Mutating a nanobody against an S4 domain-containing protein

The target is an RNA-binding S4 domain-containing protein from Campylobacterales.

Target sequence: MRLDNYLVANSHAKSRTKAQELIKASFISVNGKVITKSSFILKEGDETEIKEHKAYVSRSAHKLDLFLDELQLDLKGLIALDIGASTGGFTEVLLQSDVREVSSVDVGYAQLHKSIREDKRVTSYESCDIRDFKSIKEFDIVVSDVSFISLLNILDDIDRLASSAIILLFKPQFEVGREAKRDKYGVVTDKKAIQKAMLRFEDATKLKGWRLVKKSPSKLTGKEGNLEYCYFFKK

Starting nanobody, numbered sequentially along the chain: EVQLVESGGGLVQPGRSLTLSCAASGFTVSDLVMGWYRQAPGKQRELVAAIYFGDIYYADSVKGRFTISRDNAKNSIYLQMNSLRPEDTALYYCAANDLIAPVWYWGQGTQVTVSS

This is the structural model for those sequences.
Amino acid sequence: MRLDNYLVANSHAKSRTKAQELIKASFISVNGKVITKSSFILKEGDETEIKEHKAYVSRSAHKLDLFLDELQLDLKGLIALDIGASTGGFTEVLLQSDVREVSSVDVGYAQLHKSIREDKRVTSYESCDIRDFKSIKEFDIVVSDVSFISLLNILDDIDRLASSAIILLFKPQFEVGREAKRDKYGVVTDKKAIQKAMLRFEDATKLKGWRLVKKSPSKLTGKEGNLEYCYFFKK
Amino acid sequence: EVQLVESGGGLVQPGRSLTLSCAASGFTVSDLVMGWYRQAPGKQRELVAAIYFGDIYYADSVKGRFTISRDNAKNSIYLQMNSLRPEDTALYYCAANDLIAPVWYWGQGTQVTVSS
């Protein structure tokens, strides 16, 4: 039986699509080994384990949560900035990692979920473009899941605000430019354009003096199916 | 010269619908991030919806009620506003942004008033 069908049949997911999301996000192990292939065929006697996953205010929270697990960073007591906070998925992950405080900046108004906005450690800056955000303090860790803008456009702002750790989601659909090949849904299919955009981004961070520590494909795709990449830098 | 001209605003009763249009000149709407912003009296301007290729964003307050669309042949974007509420009363702006060069272009705005 396919793993995704097994999860639905045993009420671990409400739909095959949801089961596939759990599998791709590395929540499922078979015989002690994490399986990320939804078509994986279970055999009689196989032991499945489902990693307990938290119900976050936003599914995008899993992008950061899973990447922090890879990095094994200790965030306790750090002062954090969440750029493009939206409903607060990344902010929530930072809070659960025992940061001292989070500044959450977003161009939207009243987007931050009530439970996060009311946390005493959170300061929300709504209707605020990060390029206009001014702070006299620097942040120990800056995280960003921005959409509809190139990271290159805000790189100077990230640099002036971050003192040490920087975690960014690189989203090819907002980096490759208008001339790159895309499918009918807008998903970037132009592998050469993606590689060129990633090199351009990495070169720009190098010019800022940032050290690239880790680059990994995100375990979750973008909303429309684009593959995204998690980057961790140290200044 | 880049220009964005909004139209279709007006006075409308709650629960009714309205379609805003934004005609662009001086650039092609498919080349830039196109969006709708609104500003109610005494409030900060907020992003309502954005479109770039197949990627679409809606503010939570309008999801399920508003639809952004793009017509490349008319070099225009639209905002279909259904089930209008008094809280949707605002000056609505068309905006365009280049992902790589941080240049914003703004229209003059069109007023939407939702009142009985």
């Amino acid at each position: 039986m396919r793993l995704d069908n097994y999860l639905v049949a045993n009420s671990h997911a409400k739909s095959r699509t949801k089961a596939q999301e759990l599998i791709k996000a590395s929540f499922i192990s078979v015989n002690g080994k994490v399986i990320t292939k939804s078509s994986f065929i279970l055999k009689e006697g196989d032991e499945t384990e489902i990693k307990e996953h938290k119900a976050y205010v936003s599914r995008s929270a899993h992008k950061l949560d899973l990447f922090l697990d890879e990095l094994q960073l200790d965030l306790k007591g750090l002062i954090a900035l969440d750029i493009g906070a939206s409903t607060g998925g990344f902010t929530e992950v930072l809070l659960q990692s025992d940061v001292r405080e989070v500044s959450s900046v977003d161009v939207g108004y009243a987007q931050l979920h009530k439970s996060i906005r009311e946390d005493k450690r959170v300061t929300s800056y709504e209707s605020c473009d990060i390029r206009d955000f001014k702070s006299i303090k620097e942040f120990d860790i800056v995280v960003s899941d921005v959409s509809f803008i190139s990271l290159l456009n805000i790189l100077d702002d990230i640099d002036r605000l971050a003192s040490s750790a920087i975690i960014l989601l690189f989203k090819p659909q907002f980096e490759v430019g208008r001339e790159a090949k895309r499918d009918k849904y807008g998903v970037v299919t132009d592998k050469k354009a993606i590689q060129k955009a990633m090199l351009r981004f990495e070169d720009a961070t190098k010019l800022k003096g940032w050290r690239l520590v880790k680059k990994s494909p995100s375990k979750l795709t973008g909303k429309e199916g684009n593959l995204e990449y998690c980057y961790f830098f140290k200044k | 010269e880049v220009q964005l001209v909004e139209s279709g605003g007006g006075l409308v009763q709650p629960g009714r619908s309205l379609t805003l249009s934004c005609a662009a000149s001086g650039f092609t709407v498919s080349d830039l991030v196109m969006g709708w912003y609104r500003q109610a009296p005494g409030k900060q301007r907020e992003l309502v919806a954005a479109i770039y290729f197949g990627d679409i964003y809606y503010a939570d307050s309008v999801k399920g009620r508003f639809t952004i669309s793009r017509d490349n042949a008319k070099n225009s974007i639209y905002l279909q506003m259904n089930s209008l509420r008094p809280e949707d009363t605002a000056l609505y702006y068309c905006a365009a942004n280049d992902l790589i060069a941080p240049v914003w272009y703004w229209g003059q705005g069109t007023q939407v008033t939702v009142s009985s």

All structures and outcomes here are computed predictions, not measurements.

The first step is Y52→I + I100→T. The binder bearing these mutations is predicted to engage the target far less tightly than the starting design does. Y52, in the binder's CDR2 loop, rests against target F148 and F174, while I100 in CDR3 only grazes target N153. The variant has no reliable pose, so its new contacts are unknown. Loss of the aromatic ring is the likelier cause, but a paired change cannot establish that. The starting sequence remains the working design.

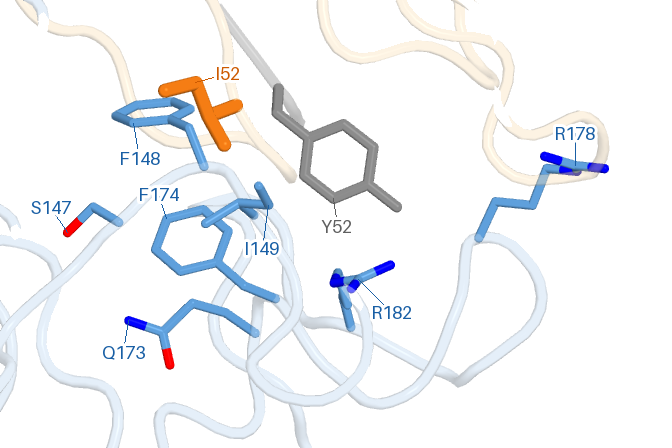
Y52→I overlaid on the earlier pose near target F148 and F174, with the old side chain gray, the new one orange and target residues blue. The close-ups each come from a single predicted structure, whose polar contacts are dashed; a bond that most other predictions lack is treated as absent in the text.

The predicted effect of D55→E on binding is favorable. The CDR2 aspartate already touches target F148 and F174. Glutamate keeps both, reaches target Q173 and E224, and hydrogen bonds to target N226. The charge is unchanged, so the benefit probably comes from the reach of one extra methylene. Binder L47, in the framework, also settles against target V107. E55 joins the working design.

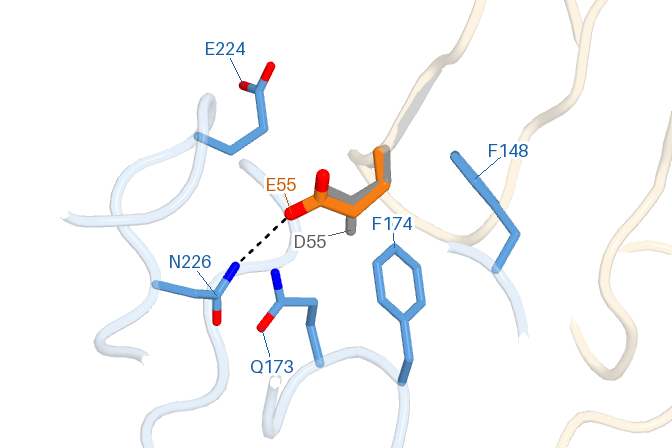
D55→E among target F148, Q173, F174, E224 and N226.

For Y52→V, the modelled binding verdict is much worse. The tyrosine lies against target F148 and F174, whereas the valine variant cannot be placed with confidence. This time position 52 changes alone, so the loss belongs to it. A short, branched side chain presumably cannot replace a broad ring against two phenylalanines. Y52 stays.

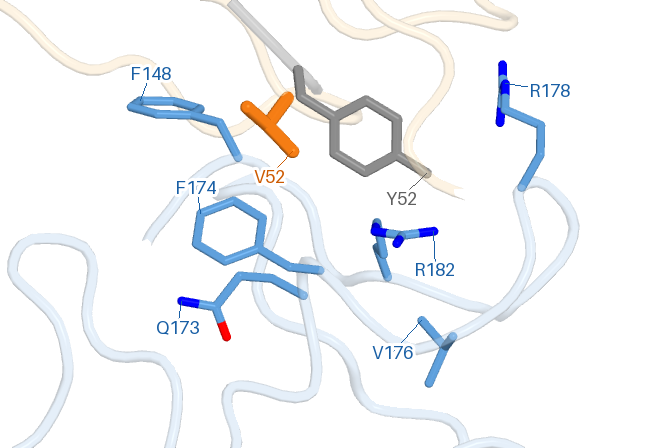
Y52→V beside target F148 and F174.

Evaluating Y52→L + F53→T gives a large predicted loss. The binder gives up the ring that meets target F148 and F174, along with its CDR2 neighbor, which lies against target R178 and R182. No dependable pose emerges. Leucine's showing fits a need for an aromatic residue at 52, although the threonine may share the blame. Neither mutation is kept.

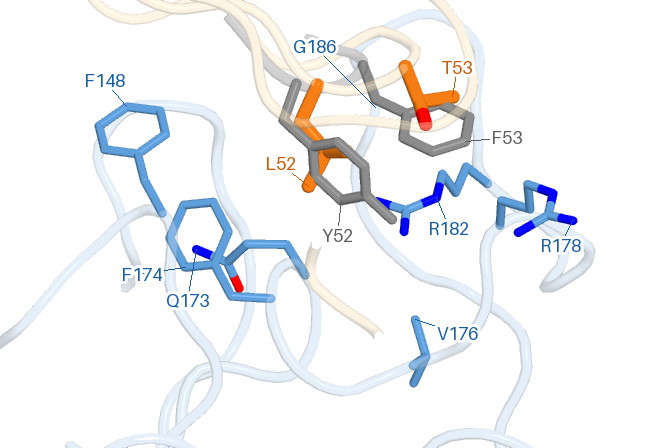
Y52→L + F53→T near target F148, F174, R178 and R182.

Next comes V33→Y + L99→F, and the prediction is sharply reduced binding. Binder V33 in CDR1 touches target F148. Binder L99 in CDR3 nestles against target F148, I149 and F174, and its backbone hydrogen bonds to target S150 and N153. The larger rings may crowd this hydrophobic patch, but the variant's pose is too uncertain to show it. The working design keeps V33 and L99.

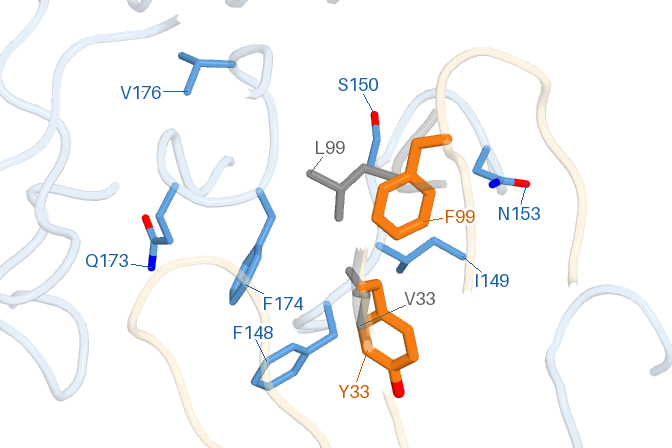
V33→Y + L99→F overlaid on the earlier pose, with target F148, I149 and F174.

With I51→R + E55→S, the binder is expected to hold the target far more weakly than the working design does. I51 in CDR2 barely reaches target F148, while binder E55 has broad contacts, including its hydrogen bond to target N226. Serine is probably too short to maintain these, and arginine in place of a hydrophobic residue could disturb the loop. No trustworthy pose is available to test either idea, and the pair is dropped.

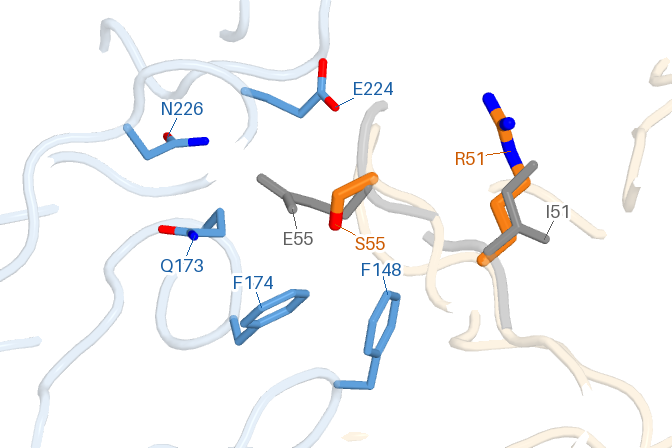
I51→R + E55→S overlaid on the earlier pose, with target F148, Q173 and N226.

The computed effect of I56→V is roughly neutral. This CDR2 isoleucine only brushes target F148, and valine does the same while also brushing target K223. A side chain so lightly involved appears able to spare a carbon. With no clear gain, the working design retains I56.

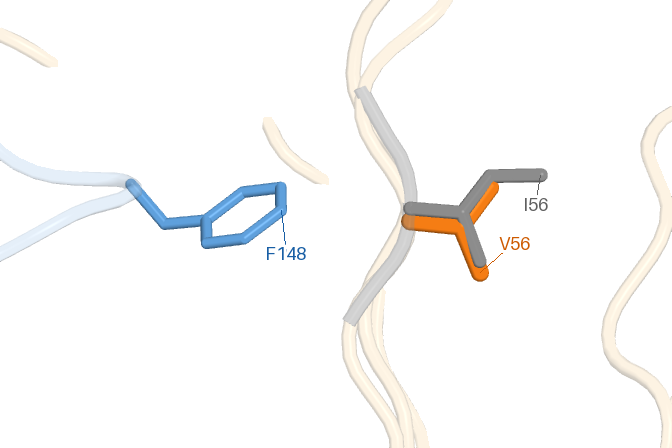
I56→V next to target F148.

The verdict on D31→T + A50→V is that predicted binding holds about steady. In CDR1, threonine still touches target R178 but loses the aspartate's salt bridge to it. In CDR2, valine meets target F148 as alanine does. Elsewhere, binder D98 picks up a salt bridge to target R178 and binder E55 gains a hydrogen bond to target Q173, while other contacts, such as binder L47 with target V107, disappear. These shifts may cancel out. Neither mutation is carried forward.

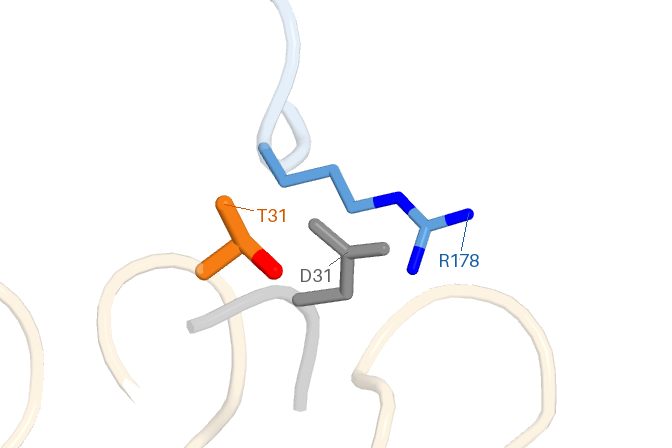
D31→T beside target R178.

Assessing P102→L + V103→K, both in CDR3, yields a predicted gain. The proline barely meets target N153, whereas leucine makes hydrophobic contact with L152 on a target helix. Neither valine nor lysine at 103 has a stable target contact. Binder I100 also gains contact with target G177 and a backbone hydrogen bond to target R200, although binder L99 loses its contact with target F148 and its hydrogen bond to target S150. Leucine is the more plausible contributor, but this step does not isolate it. Both mutations enter the working design.

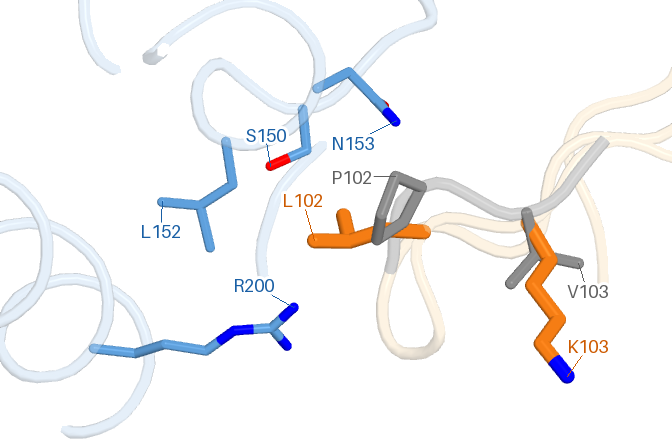
P102→L + V103→K near target L152, N153 and R200, with the old binder overlaid on the new pose.

Next is D31→R + F53→R, which is predicted to weaken binding greatly. Binder D31 forms a salt bridge with target R178, and binder F53 leans on target R178 and R182. The mutations put two positive charges opposite these arginines, so repulsion is a reasonable explanation, though the variant has no convincing pose to confirm it. D31 and F53 stay.

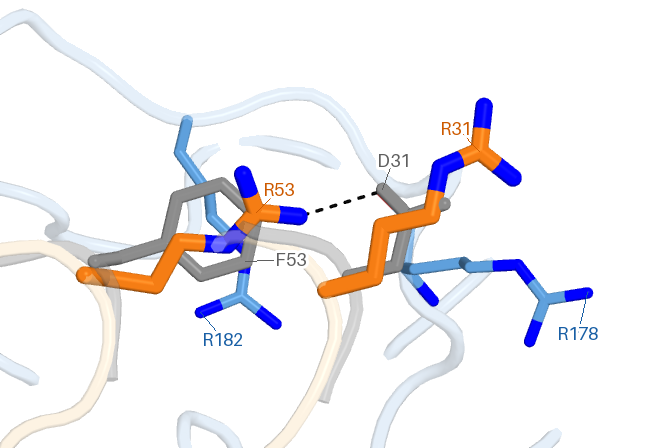
D31→R + F53→R with target R178 and R182.

The binder carrying A59→S + W104→F is predicted to engage the target more tightly than the working design does. In CDR2, alanine only skims target Q111, while serine brings a hydroxyl and forms a hydrogen bond to it. In CDR3, phenylalanine sits against target R131 and I149, just as tryptophan does. The hydrogen bond is the visible difference, but the smaller ring may also fit better. Both mutations are adopted.

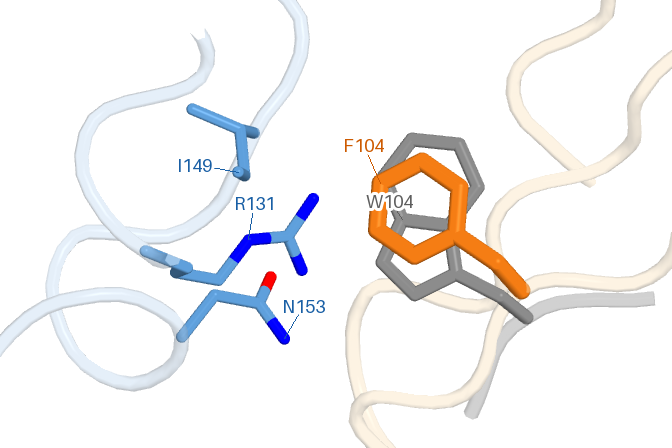
W104→F beside target R131 and I149.

The modelled effect of L102→T is strongly detrimental. Leucine rests on target L152, whereas the shorter, more polar threonine touches target N153 instead. This single mutation shows that position 102 matters to the prediction, and suggests that the hydrophobic contact between the two leucines is the reason. L102 is retained.

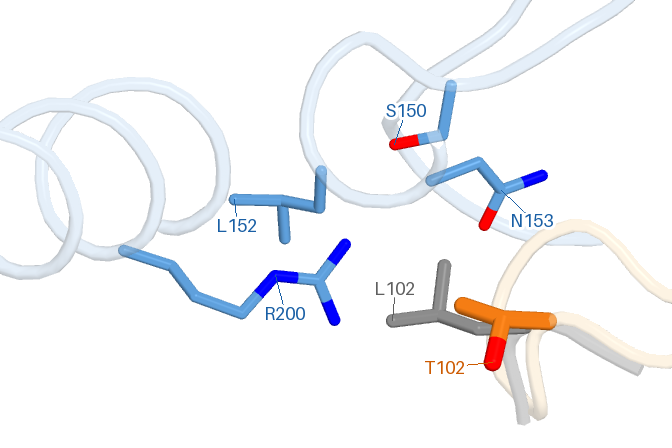
L102→T near target L152 and N153.

For E55→K, the computed binding verdict is worse. The binder's glutamate sits close to the like charge of target E224, and lysine turns that pairing into a salt bridge while still touching target F148 and F174. However, it loses the contact with target Q173 and the hydrogen bond to target N226. Those interactions seem to be worth more than the charge match, so E55 stays.

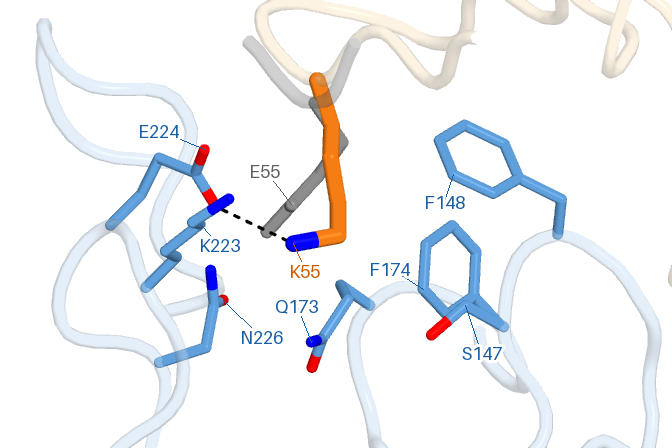
E55→K among target F148, Q173, F174, E224 and N226.

Evaluating F53→Y gives an essentially neutral prediction. Either ring lies against target R182, and the added hydroxyl finds no evident partner. Binder I100 gains a contact with target V176, with little apparent effect. The working design keeps F53.

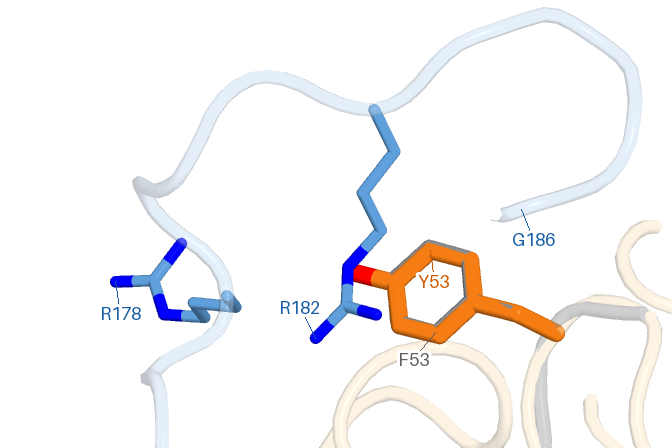
F53→Y near target R178 and R182.

Next comes V33→W + Y52→I, and the prediction is much weaker binding. Both original residues touch target F148, and the tyrosine also meets target F174. The variant cannot be positioned reliably. Removing the ring at 52 could explain this, as in earlier steps, so the cost of a bulky tryptophan at 33 remains unknown. The pair is set aside.

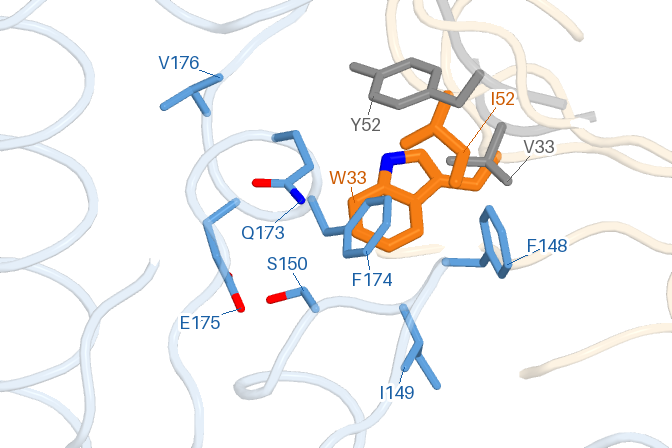
V33→W + Y52→I near target F148, I149 and F174.

The best design overall carries D55→E + A59→S + P102→L + V103→K + W104→F. It is predicted to bind far better than the starting nanobody, and its interface is modelled with confidence.

Final sequence: EVQLVESGGGLVQPGRSLTLSCAASGFTVSDLVMGWYRQAPGKQRELVAAIYFGEIYYSDSVKGRFTISRDNAKNSIYLQMNSLRPEDTALYYCAANDLIALKFYWGQGTQVTVSS

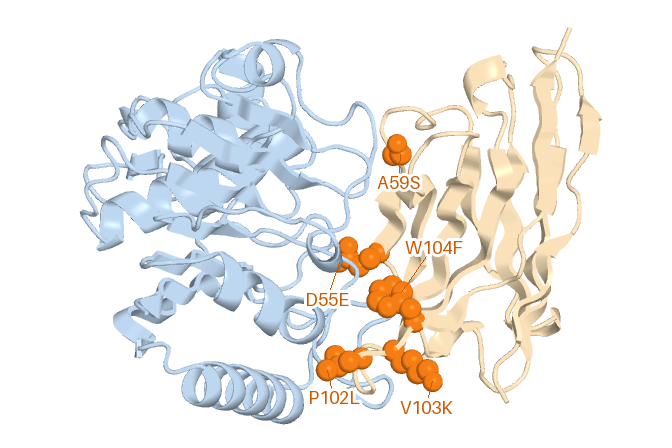
The final complex, with the target pale blue, the binder pale orange and the side chains that differ from the start as orange spheres.

Against this target, the predictions favor a binder that covers the hydrophobic patch of target F148, I149 and F174. Binder V33, A50, Y52, E55 and Y57 gather around target F148, while binder L99 and F104 meet target I149. The clearest preferences in the binder are tyrosine at 52, glutamate at 55 to reach target Q173 and N226, and leucine at 102 against target L152. Around this core, binder position 53 accepts phenylalanine or tyrosine against target R182, and binder S59 offers a hydrogen bond to target Q111, though its separate value is untested. Target R178 appears to welcome an acidic partner, supplied by binder D31 in the final design.

The predictions argue against aliphatic residues at binder position 52, threonine at 102, and lysine at 55 despite its salt bridge. On the weaker evidence of paired mutations, they also discourage large rings at 33 and 99, arginine at 51 together with serine at 55, and positive charges facing target R178 and R182.